Designing a minibinder against the C-terminal domain of TonB

An exposed β-strand flanked by helices poses a twofold chemical problem: a partner must replace the water on its backbone amides and also fit the mixed polar and nonpolar surface alongside. Such was the site here, on the C-terminal domain of TonB from Winogradskyella jejuensis. All structures and binding outcomes came from scoring predicted interfaces, and none was measured.

Target sequence: MIILFSASSFAQETNCENSFVIVEDVPIYPGCHMKKNKTERKNCMSTKISKLISRKFNVKLADNLGLPNGLVKIVLHFKINKKGEIIDADADAPHRKLREEAIRVIKLIPKMKRPGMHRGQAVTVPFAIPVNFYIDS

Starting binder, 74 residues: QKYYIEKSLYTEAEFKLFNEVEEKLEKDPEEGKEFFEKAYKEYKENPGAFPGMEASFFENLFNYIIEYIEKKKQ

The two are predicted to dock like this:
Amino acid sequence: MIILFSASSFAQETNCENSFVIVEDVPIYPGCHMKKNKTERKNCMSTKISKLISRKFNVKLADNLGLPNGLVKIVLHFKINKKGEIIDADADAPHRKLREEAIRVIKLIPKMKRPGMHRGQAVTVPFAIPVNFYIDS
Amino acid sequence: QKYYIEKSLYTEAEFKLFNEVEEKLEKDPEEGKEFFEKAYKEYKENPGAFPGMEASFFENLFNYIIEYIEKKKQ
């Protein structure tokens, strides 16, 4: 019996190495198009989403859920489709009401100015955002 | 009541690798560091095998690992 572990399970482009040194660009968040390169555009997107979460996430919900004091970990999940729209909003959270609030906030993220790009084509890009906050009574 | 949010935007591929590193760090810090170094070596040899990942992600994760190990020694 041969158990094969292949790098191709991590990447779709491994069999065309010399033709496909293609830099994958993340979606362009509104207001980030003026950044000079893809790294700066990704940082701009990350910053704008972080600010939106900080403004909109109702952390007071955690106070009334019977959670212990200390660190609360939530992971937001979503995709940005080929039209630049948020789809498949979901979250991992220690309480259903926190999951529902996370999903509500994800849905406030605006449509992107441009979708994610790979080899000149729009692609759907899945994202995750770990969000940690501390309850101290 | 204090409130603190730490947020980083990852592609799901980046987040999967981050979680694997963090899980191993919690078990054994040296195992987590070695796992990261192997992954980063593979990335440098074939970046196309890691779509949605950039050198800056690996550099930030390296810094996270070093800070984790330093805190554990205290």
């Amino acid at each position: 019996m041969i158990i094969l572990f292949s790098a191709s399970s991590f990447a779709q482009e491994t069999n065309c190495e010399n033709s496909f040194v293609i830099v994958e660009d993340v979606p362009i968040y509104p207001g980030c198009h003026m950044k000079k390169n893809k790294t700066e555009r990704k940082n701009c997107m990350s910053t704008k989403i972080s600010k939106l979460i900080s403004r909109k996430f109702n952390v007071k919900l955690a106070d009334n859920l019977g959670l212990p004091n200390g660190l609360v970990k939530i992971v937001l999940h979503f995709k940005i489709n080929k039209k630049g729209e948020i789809i498949d909003a979901d979250a991992d959270a220690p309480h259903r009401k926190l999951r529902e609030e996370a999903i509500r906030v994800i849905k406030l993220i605006p449509k992107m100015k441009r979708p994610g790009m790979h080899r000149g084509q729009a692609v759907t890009v899945p994202f995750a955002i770990p969000v940690n906050f501390y309850i101290d009574s | 009541q204090k409130y603190y949010i730490e947020k980083s935007l990852y592609t799901e591929a980046e987040f999967k690798l981050f979680n694997e590193v963090e899980e191993k760090l919690e078990k054994d810090p040296e195992e987590g560091k070695e796992f990261f170094e192997k992954a980063y070596k593979e990335y440098k040899e074939n970046p196309g095998a890691f779509p949605g990942m950039e050198a800056s992600f690996f550099e930030n994760l390296f810094n996270y690992i070093i800070e984790y190990i330093e805190k554990k020694k205290q």

The binder laid its first strand along the target's strand around Pro130, then turned through a loop into its first helix. Each round was compared with the reference, the best design up to that point. Mutated residues belong to the binder, and their partners to the target.

Round 1. Asparagine went in place of Glu14, which formed a salt bridge with target Lys42, and leucine in place of Glu22, which had no steady partner. The calculation strongly disfavored the pair. No reliable complex emerged; losing the salt bridge was a plausible cause, though this round could not separate the mutations.

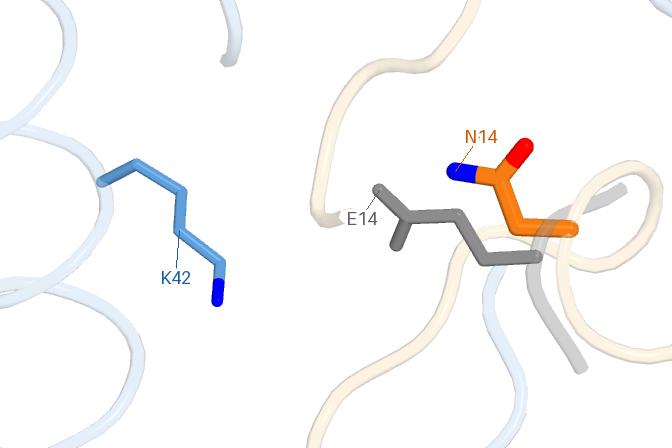
Asparagine in place of Glu14 beside target Lys42, with the old side chain gray, the new one orange and the target blue. Only one of the repeated predictions is pictured each time, with dashes for its possible hydrogen bonds; the text goes by what most predictions agree on, which may be fewer bonds.

Round 2. Aspartate was put in place of Glu6, whose backbone paired with target Asn132, and valine in place of Leu9, which lay against Met45, Ser46, Ile49, Phe127 and Ile129. Predicted affinity decreased. Asp6 lost the backbone bond and Val9 no longer reached Met45, so weaker pairing, a less well filled pocket or both may have been responsible.

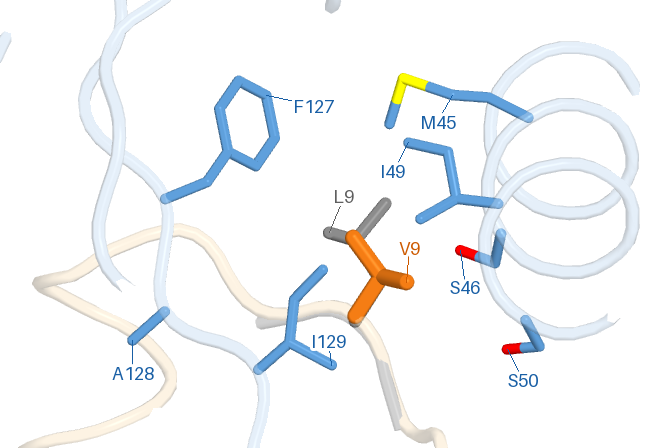
Valine in place of Leu9, with target Met45, Ile49, Phe127 and Ile129.

Round 3. The variant had threonine in place of Ser8, which grazed target Ala128, Ile129 and Pro130, and glycine in place of Glu54, which hydrogen-bonded to Thr39. Together they were predicted to be neutral. Thr8 stayed peripheral and Gly54 had no steady contact, suggesting that the Thr39 bond was dispensable.

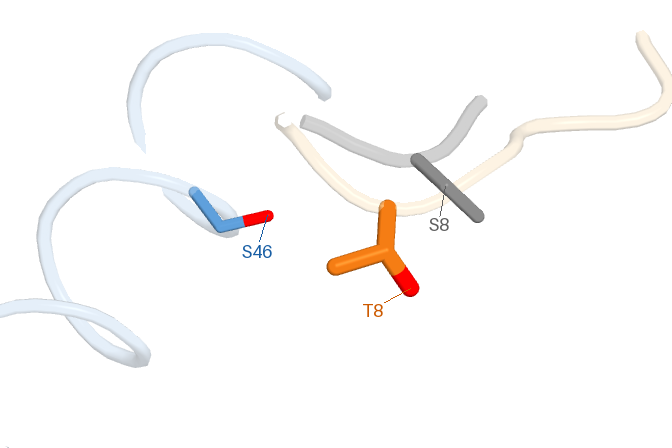
Threonine in place of Ser8, with target Ser46.

Round 4. Tyrosine was tried in place of Lys7, which rested on target Ser50, Ile53 and Val131 and hydrogen-bonded to Ser54. It scored level with the reference and was not kept. The ring preserved those contacts and added a bond to the Ser50 backbone, so the lysine's charge appeared unnecessary.

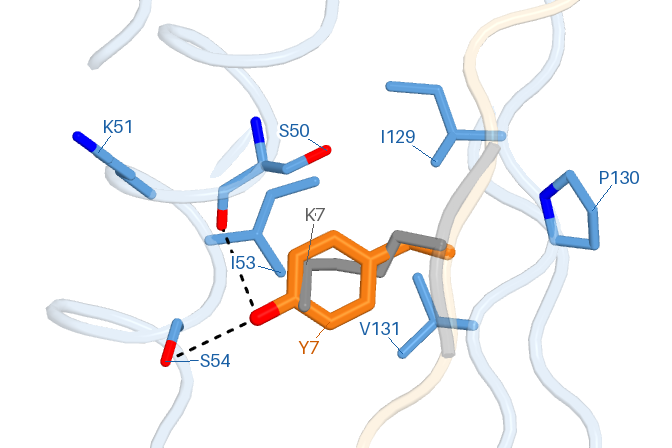
Tyrosine in place of Lys7, with target Ser50, Ile53, Ser54 and Val131.

Round 5. Phenylalanine in place of Thr11, which touched target Phe127, came with threonine in place of Glu12, which bonded to His77 and the Pro126 backbone and lay against Phe127. The pair was predicted to be highly deleterious. The model found no dependable pose; a bulky ring and a β-branched residue may have disturbed the entry into the binder's helix.

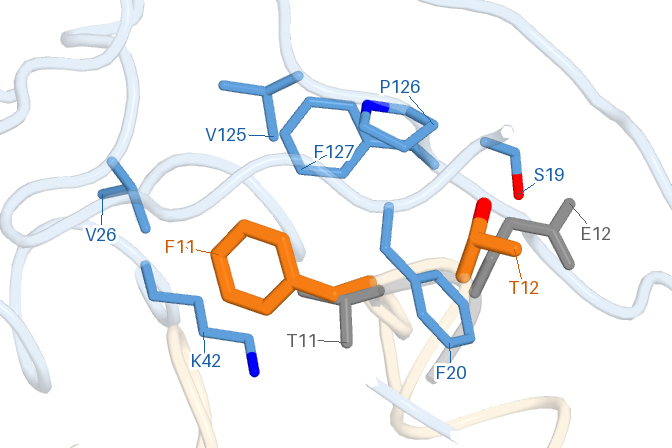
Phenylalanine and threonine in place of Thr11 and Glu12, with target Phe20, Pro126 and Phe127.

Round 6. Glutamate went in place of Tyr10, which covered target Pro130 and paired its backbone with Ala128. The variant scored far below the reference, with no credible complex. Aromatic rings stack well on proline, and a carboxylate was probably a poor cover for that nonpolar surface.

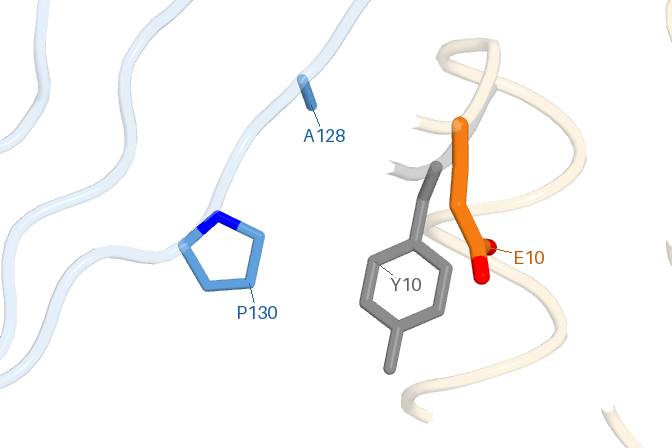
Glutamate in place of Tyr10, with target Ala128 and Pro130.

Round 7. Asparagine in place of Glu14, the partner of target Lys42, was now tested alone. It was predicted to be very harmful, and the binder could not be placed reliably. This mutation therefore sufficed to reproduce the first round's result, presumably because a shorter, neutral amide could not sustain the salt bridge.

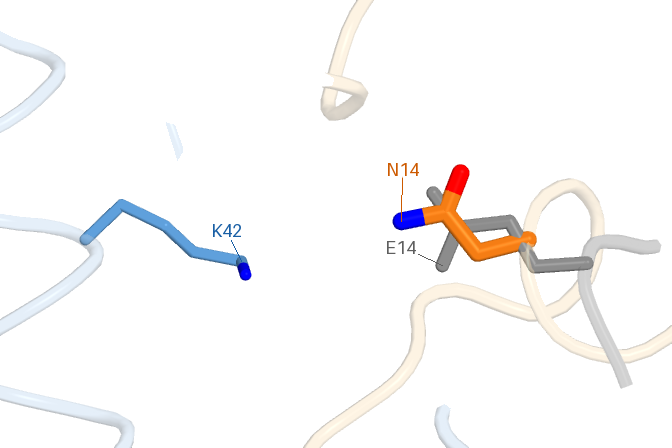
Asparagine in place of Glu14, with target Lys42.

Round 8. Phenylalanine was put in place of Tyr4, whose backbone bonded to target Phe133. Predicted affinity increased greatly, and this became the reference. The ring now nestled against Val59, Val131 and Phe133, a hydrophobic patch where a hydroxyl was probably costly to bury. Elsewhere, binder Glu12 exchanged its His77 bond for one to the Val21 backbone.

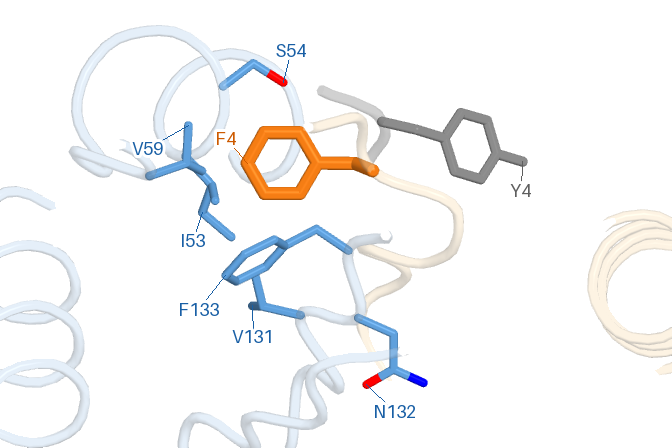
Phenylalanine in place of Tyr4, with target Val59, Val131 and Phe133.

Round 9. Glycine went in place of Ser8, which only brushed target Ser46 and Ala128 to Pro130. The calculation heavily disfavored it. Gly8 made similarly faint contacts, which explained little, although binder Glu6 and Lys16 lost packing. Since threonine had been tolerated, glycine's flexibility may have loosened the strand.

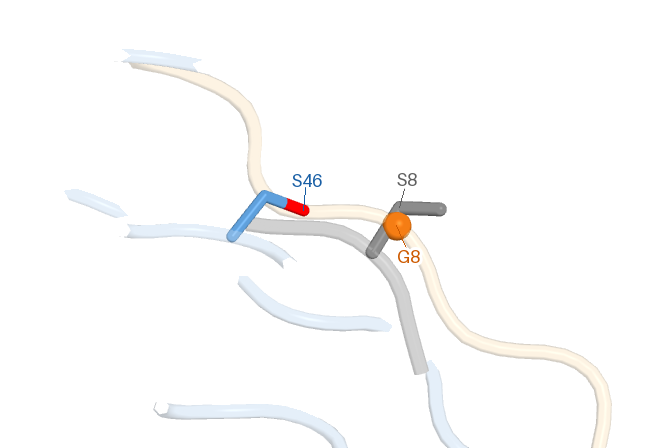
Glycine in place of Ser8, with target Ser46.

Round 10. Tyrosine was placed at both Lys7, which contacted target Ser50, Ile53 and Ser54, and Glu42, which leaned on target Phe10. Predicted affinity fell sharply. The pose shifted, Tyr42 moved to target Ser6 and Ala7, and binder Ile5 lost its pairing with Asn132. Tyr7 had been neutral in the starting design, which cast suspicion on position 42.

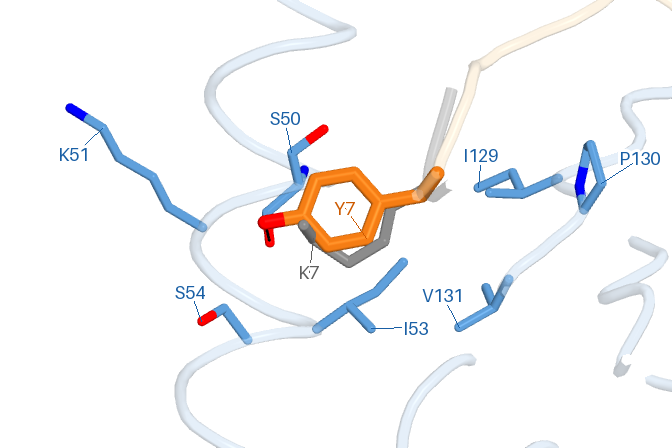
Tyrosine in place of Lys7, with target Ser50, Ile53, Ser54 and Val131.

Round 11. Arginine in place of Lys7, beside target Ser50, Ile53 and Ser54, was combined with leucine in place of Glu42, beside target Phe10. This scored far below the reference. Arg7 kept its neighbors and bonded to the Ser50 backbone, whereas Leu42 touched Ala7. Replacing Glu42 was again suspect, but was never tested alone.

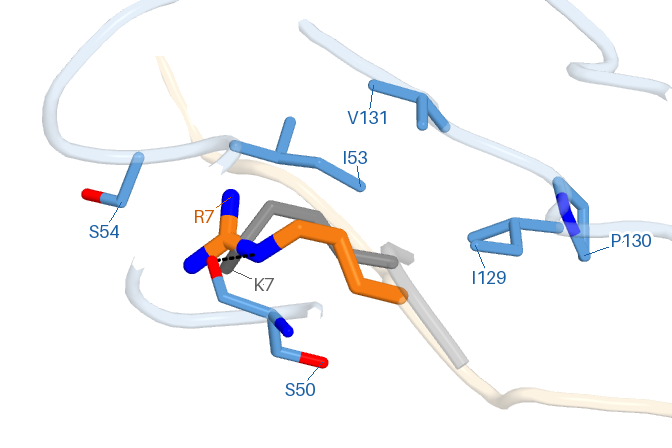
Arginine in place of Lys7, with target Ser50, Ile53 and Ser54.

Round 12. Tryptophan went in place of Tyr10, over target Pro130 and paired with Ala128, and leucine in place of Ala39, which had no steady partner. The combination was predicted to be severely deleterious and gave no trustworthy pose. The indole may have been too large, or the leucine may have disturbed the binder's own packing.

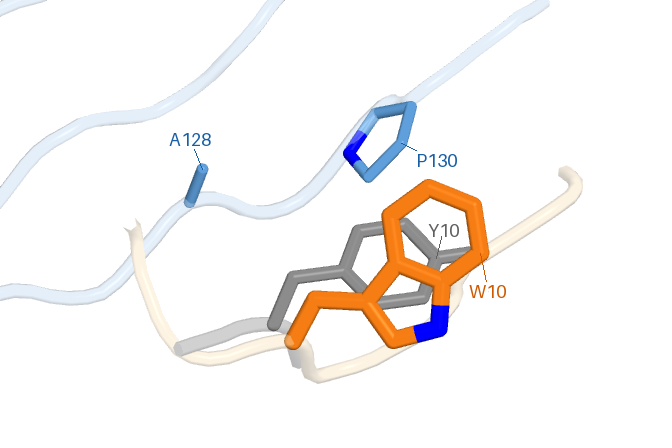
Tryptophan in place of Tyr10, with target Ala128 and Pro130.

Round 13. Isoleucine was put in place of Lys7, which lay on target Ser50 and Ile53 and bonded to Ser54, and tyrosine in place of Phe18, which touched Pro130. The calculation favored the pair, and both were carried forward. Ile7 kept the packing without the hydrogen bond, while Tyr18 held Pro130 and bonded to Asn132, as binder Glu6 lost its pairing there. Either the strand-friendly isoleucine or the new hydroxyl could have helped.

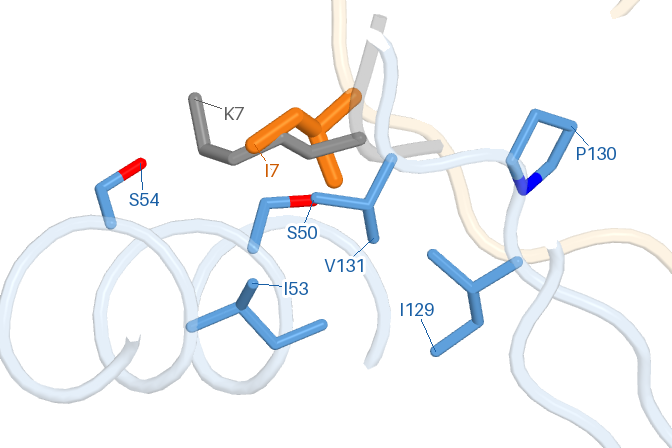
Isoleucine in place of Lys7, with target Ser50, Ile53 and Ser54.

Round 14. Phenylalanine went in place of both Glu6, by now barely in reach of target Pro130, and Tyr10, which covered Pro130 and paired with Ala128. The mutations were predicted to be beneficial and entered the reference. Phe6 packed against Pro130 and restored the backbone bond to Asn132, while binder Phe10 kept the tyrosine's contacts. Fuller aromatic cover of the proline was a likely reason, though neither mutation was isolated.

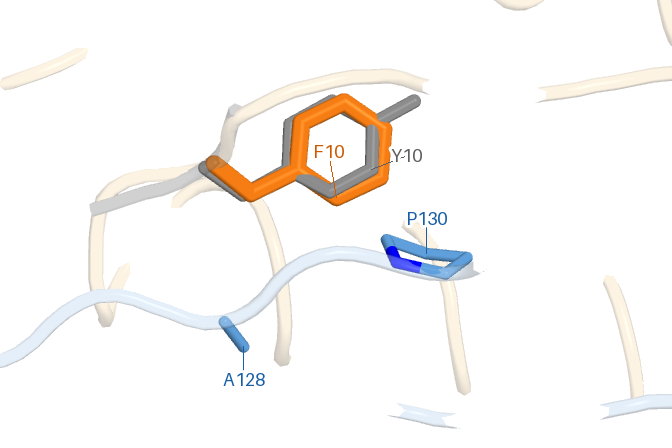
Phenylalanine in place of Tyr10, with target Ala128 and Pro130.

Round 15. Methionine was tried in place of Glu12, which touched target Phe20 and Pro126 and bonded to the Val21 backbone, with leucine in place of Ser56, which bonded to Asn43. Predicted affinity hardly moved, and the reference stood. Met12 lay along Pro126, Phe127 and Ala128, and Leu56 against Asn43, so packing apparently compensated for the lost hydrogen bonds.

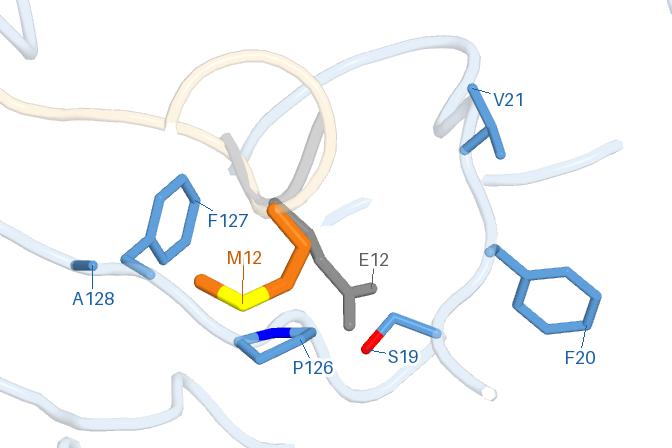
Methionine in place of Glu12, with target Phe20, Val21, Pro126 and Phe127.

Round 16. Valine went in place of Phe4, which sat among target Ser54, Phe57, Val59, Val131 and Phe133, and tryptophan in place of Phe15, which lay on Val75, His77 and Ala128. The calculation strongly disfavored this variant. Val4 reached only Phe133, whereas Trp15 kept its partners and added Pro130. The underfilled pocket seemed the likelier cause, although strain from the indole remained possible.

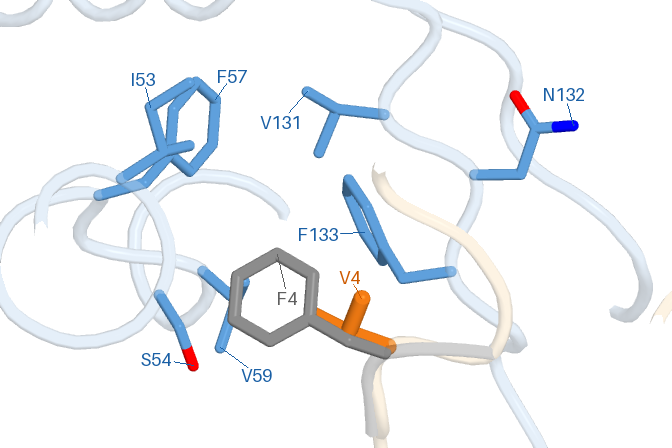
Valine in place of Phe4, with target Phe57, Val59, Val131 and Phe133.

Round 17. Proline in place of binder Phe10, which covered target Pro130 and paired with Ala128, came with serine in place of Phe15, on Val75, His77 and Ala128. Predicted affinity dropped steeply, and no convincing complex formed. Two rings were gone at once, and proline, lacking an amide hydrogen, may also have broken the strand pairing.

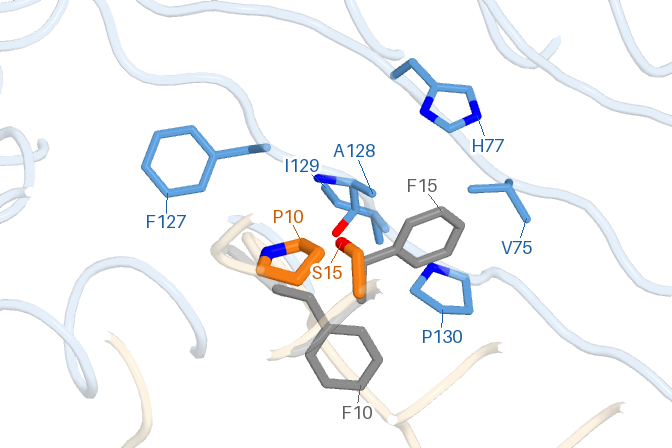
Proline and serine in place of binder Phe10 and Phe15, overlaid on the reference pose with target Val75, His77, Ala128 and Pro130.

Round 18. Glutamate was put in place of Lys16, which rested on target Phe20. The charge reversal was predicted to be harmless, but was not adopted. Glu16 touched target Phe10 as well as Phe20, suggesting that this contact used the side chain's methylenes more than its charge.

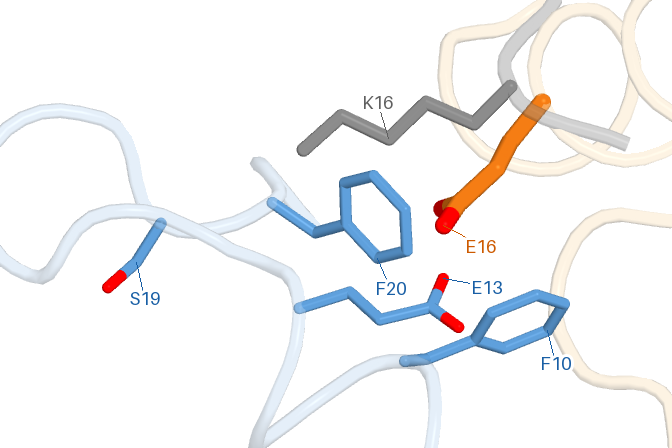
Glutamate in place of Lys16, with target Phe10 and Phe20.

Round 19. Histidine went in place of Glu45, which had no steady partner, and serine in place of Glu54, which touched and bonded to target Thr39. The variant scored about even with the reference and was not kept. His45 found no partner and binder Ser54 merely skimmed Lys42, again suggesting that the Thr39 bond mattered little.

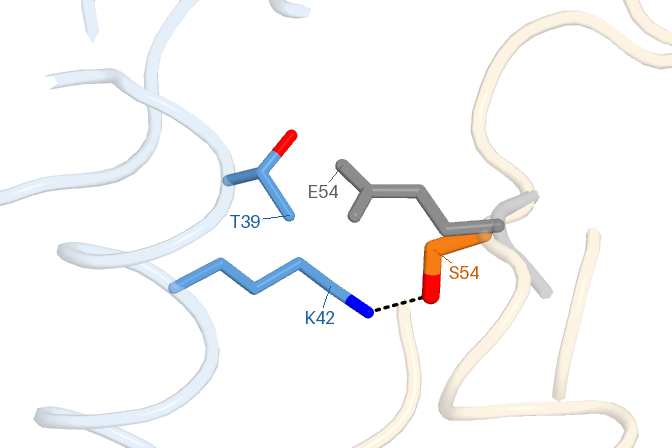
Serine in place of Glu54, with target Thr39 and Lys42.

The best design overall came from round 14, carrying Phe4, Phe6, Ile7, Phe10 and Tyr18. It scored far above the start, with a confidently modelled interface.

Final sequence: QKYFIFISLFTEAEFKLYNEVEEKLEKDPEEGKEFFEKAYKEYKENPGAFPGMEASFFENLFNYIIEYIEKKKQ

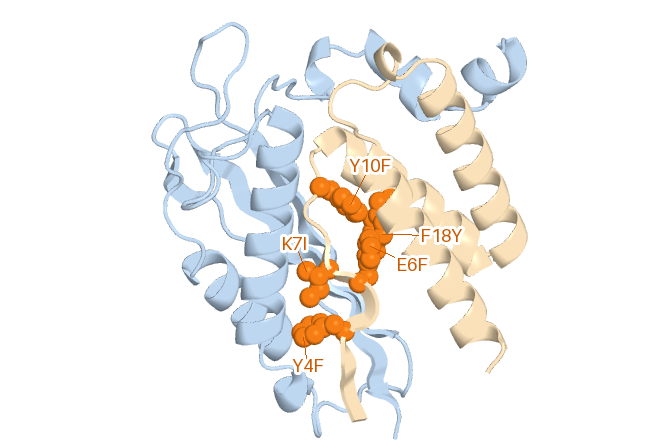
The final complex, with the target pale blue, the binder pale orange and the mutated side chains as orange spheres.

For this target, the predictions favored a binder strand paired with the backbone from Ala128 to Asp136 and anchored by hydrophobic side chains. The clearest preference was phenylalanine at binder position 4, in the pocket of target Val59, Val131 and Phe133. The best design also set Leu9 against target Met45, Ile49 and Phe127, Ile7 against Ile53, and Phe15 against Val75 and His77. Rings at binder positions 6, 10 and 18 surrounded target Pro130, with the Tyr18 hydroxyl reaching Asn132. The charge with the strongest support was binder Glu14, opposite target Lys42, while binder positions 12, 16, 45, 54 and 56 tolerated the alternatives tried in the later rounds.

The predictions argued against tyrosine at binder position 4, glycine at 8, glutamate at 10 and asparagine at 14. On the weaker evidence of paired mutations, they also discouraged shrinking the anchors at 4, 9 and 15, placing proline or tryptophan at 10, and putting bulky nonpolar groups in place of binder Glu42.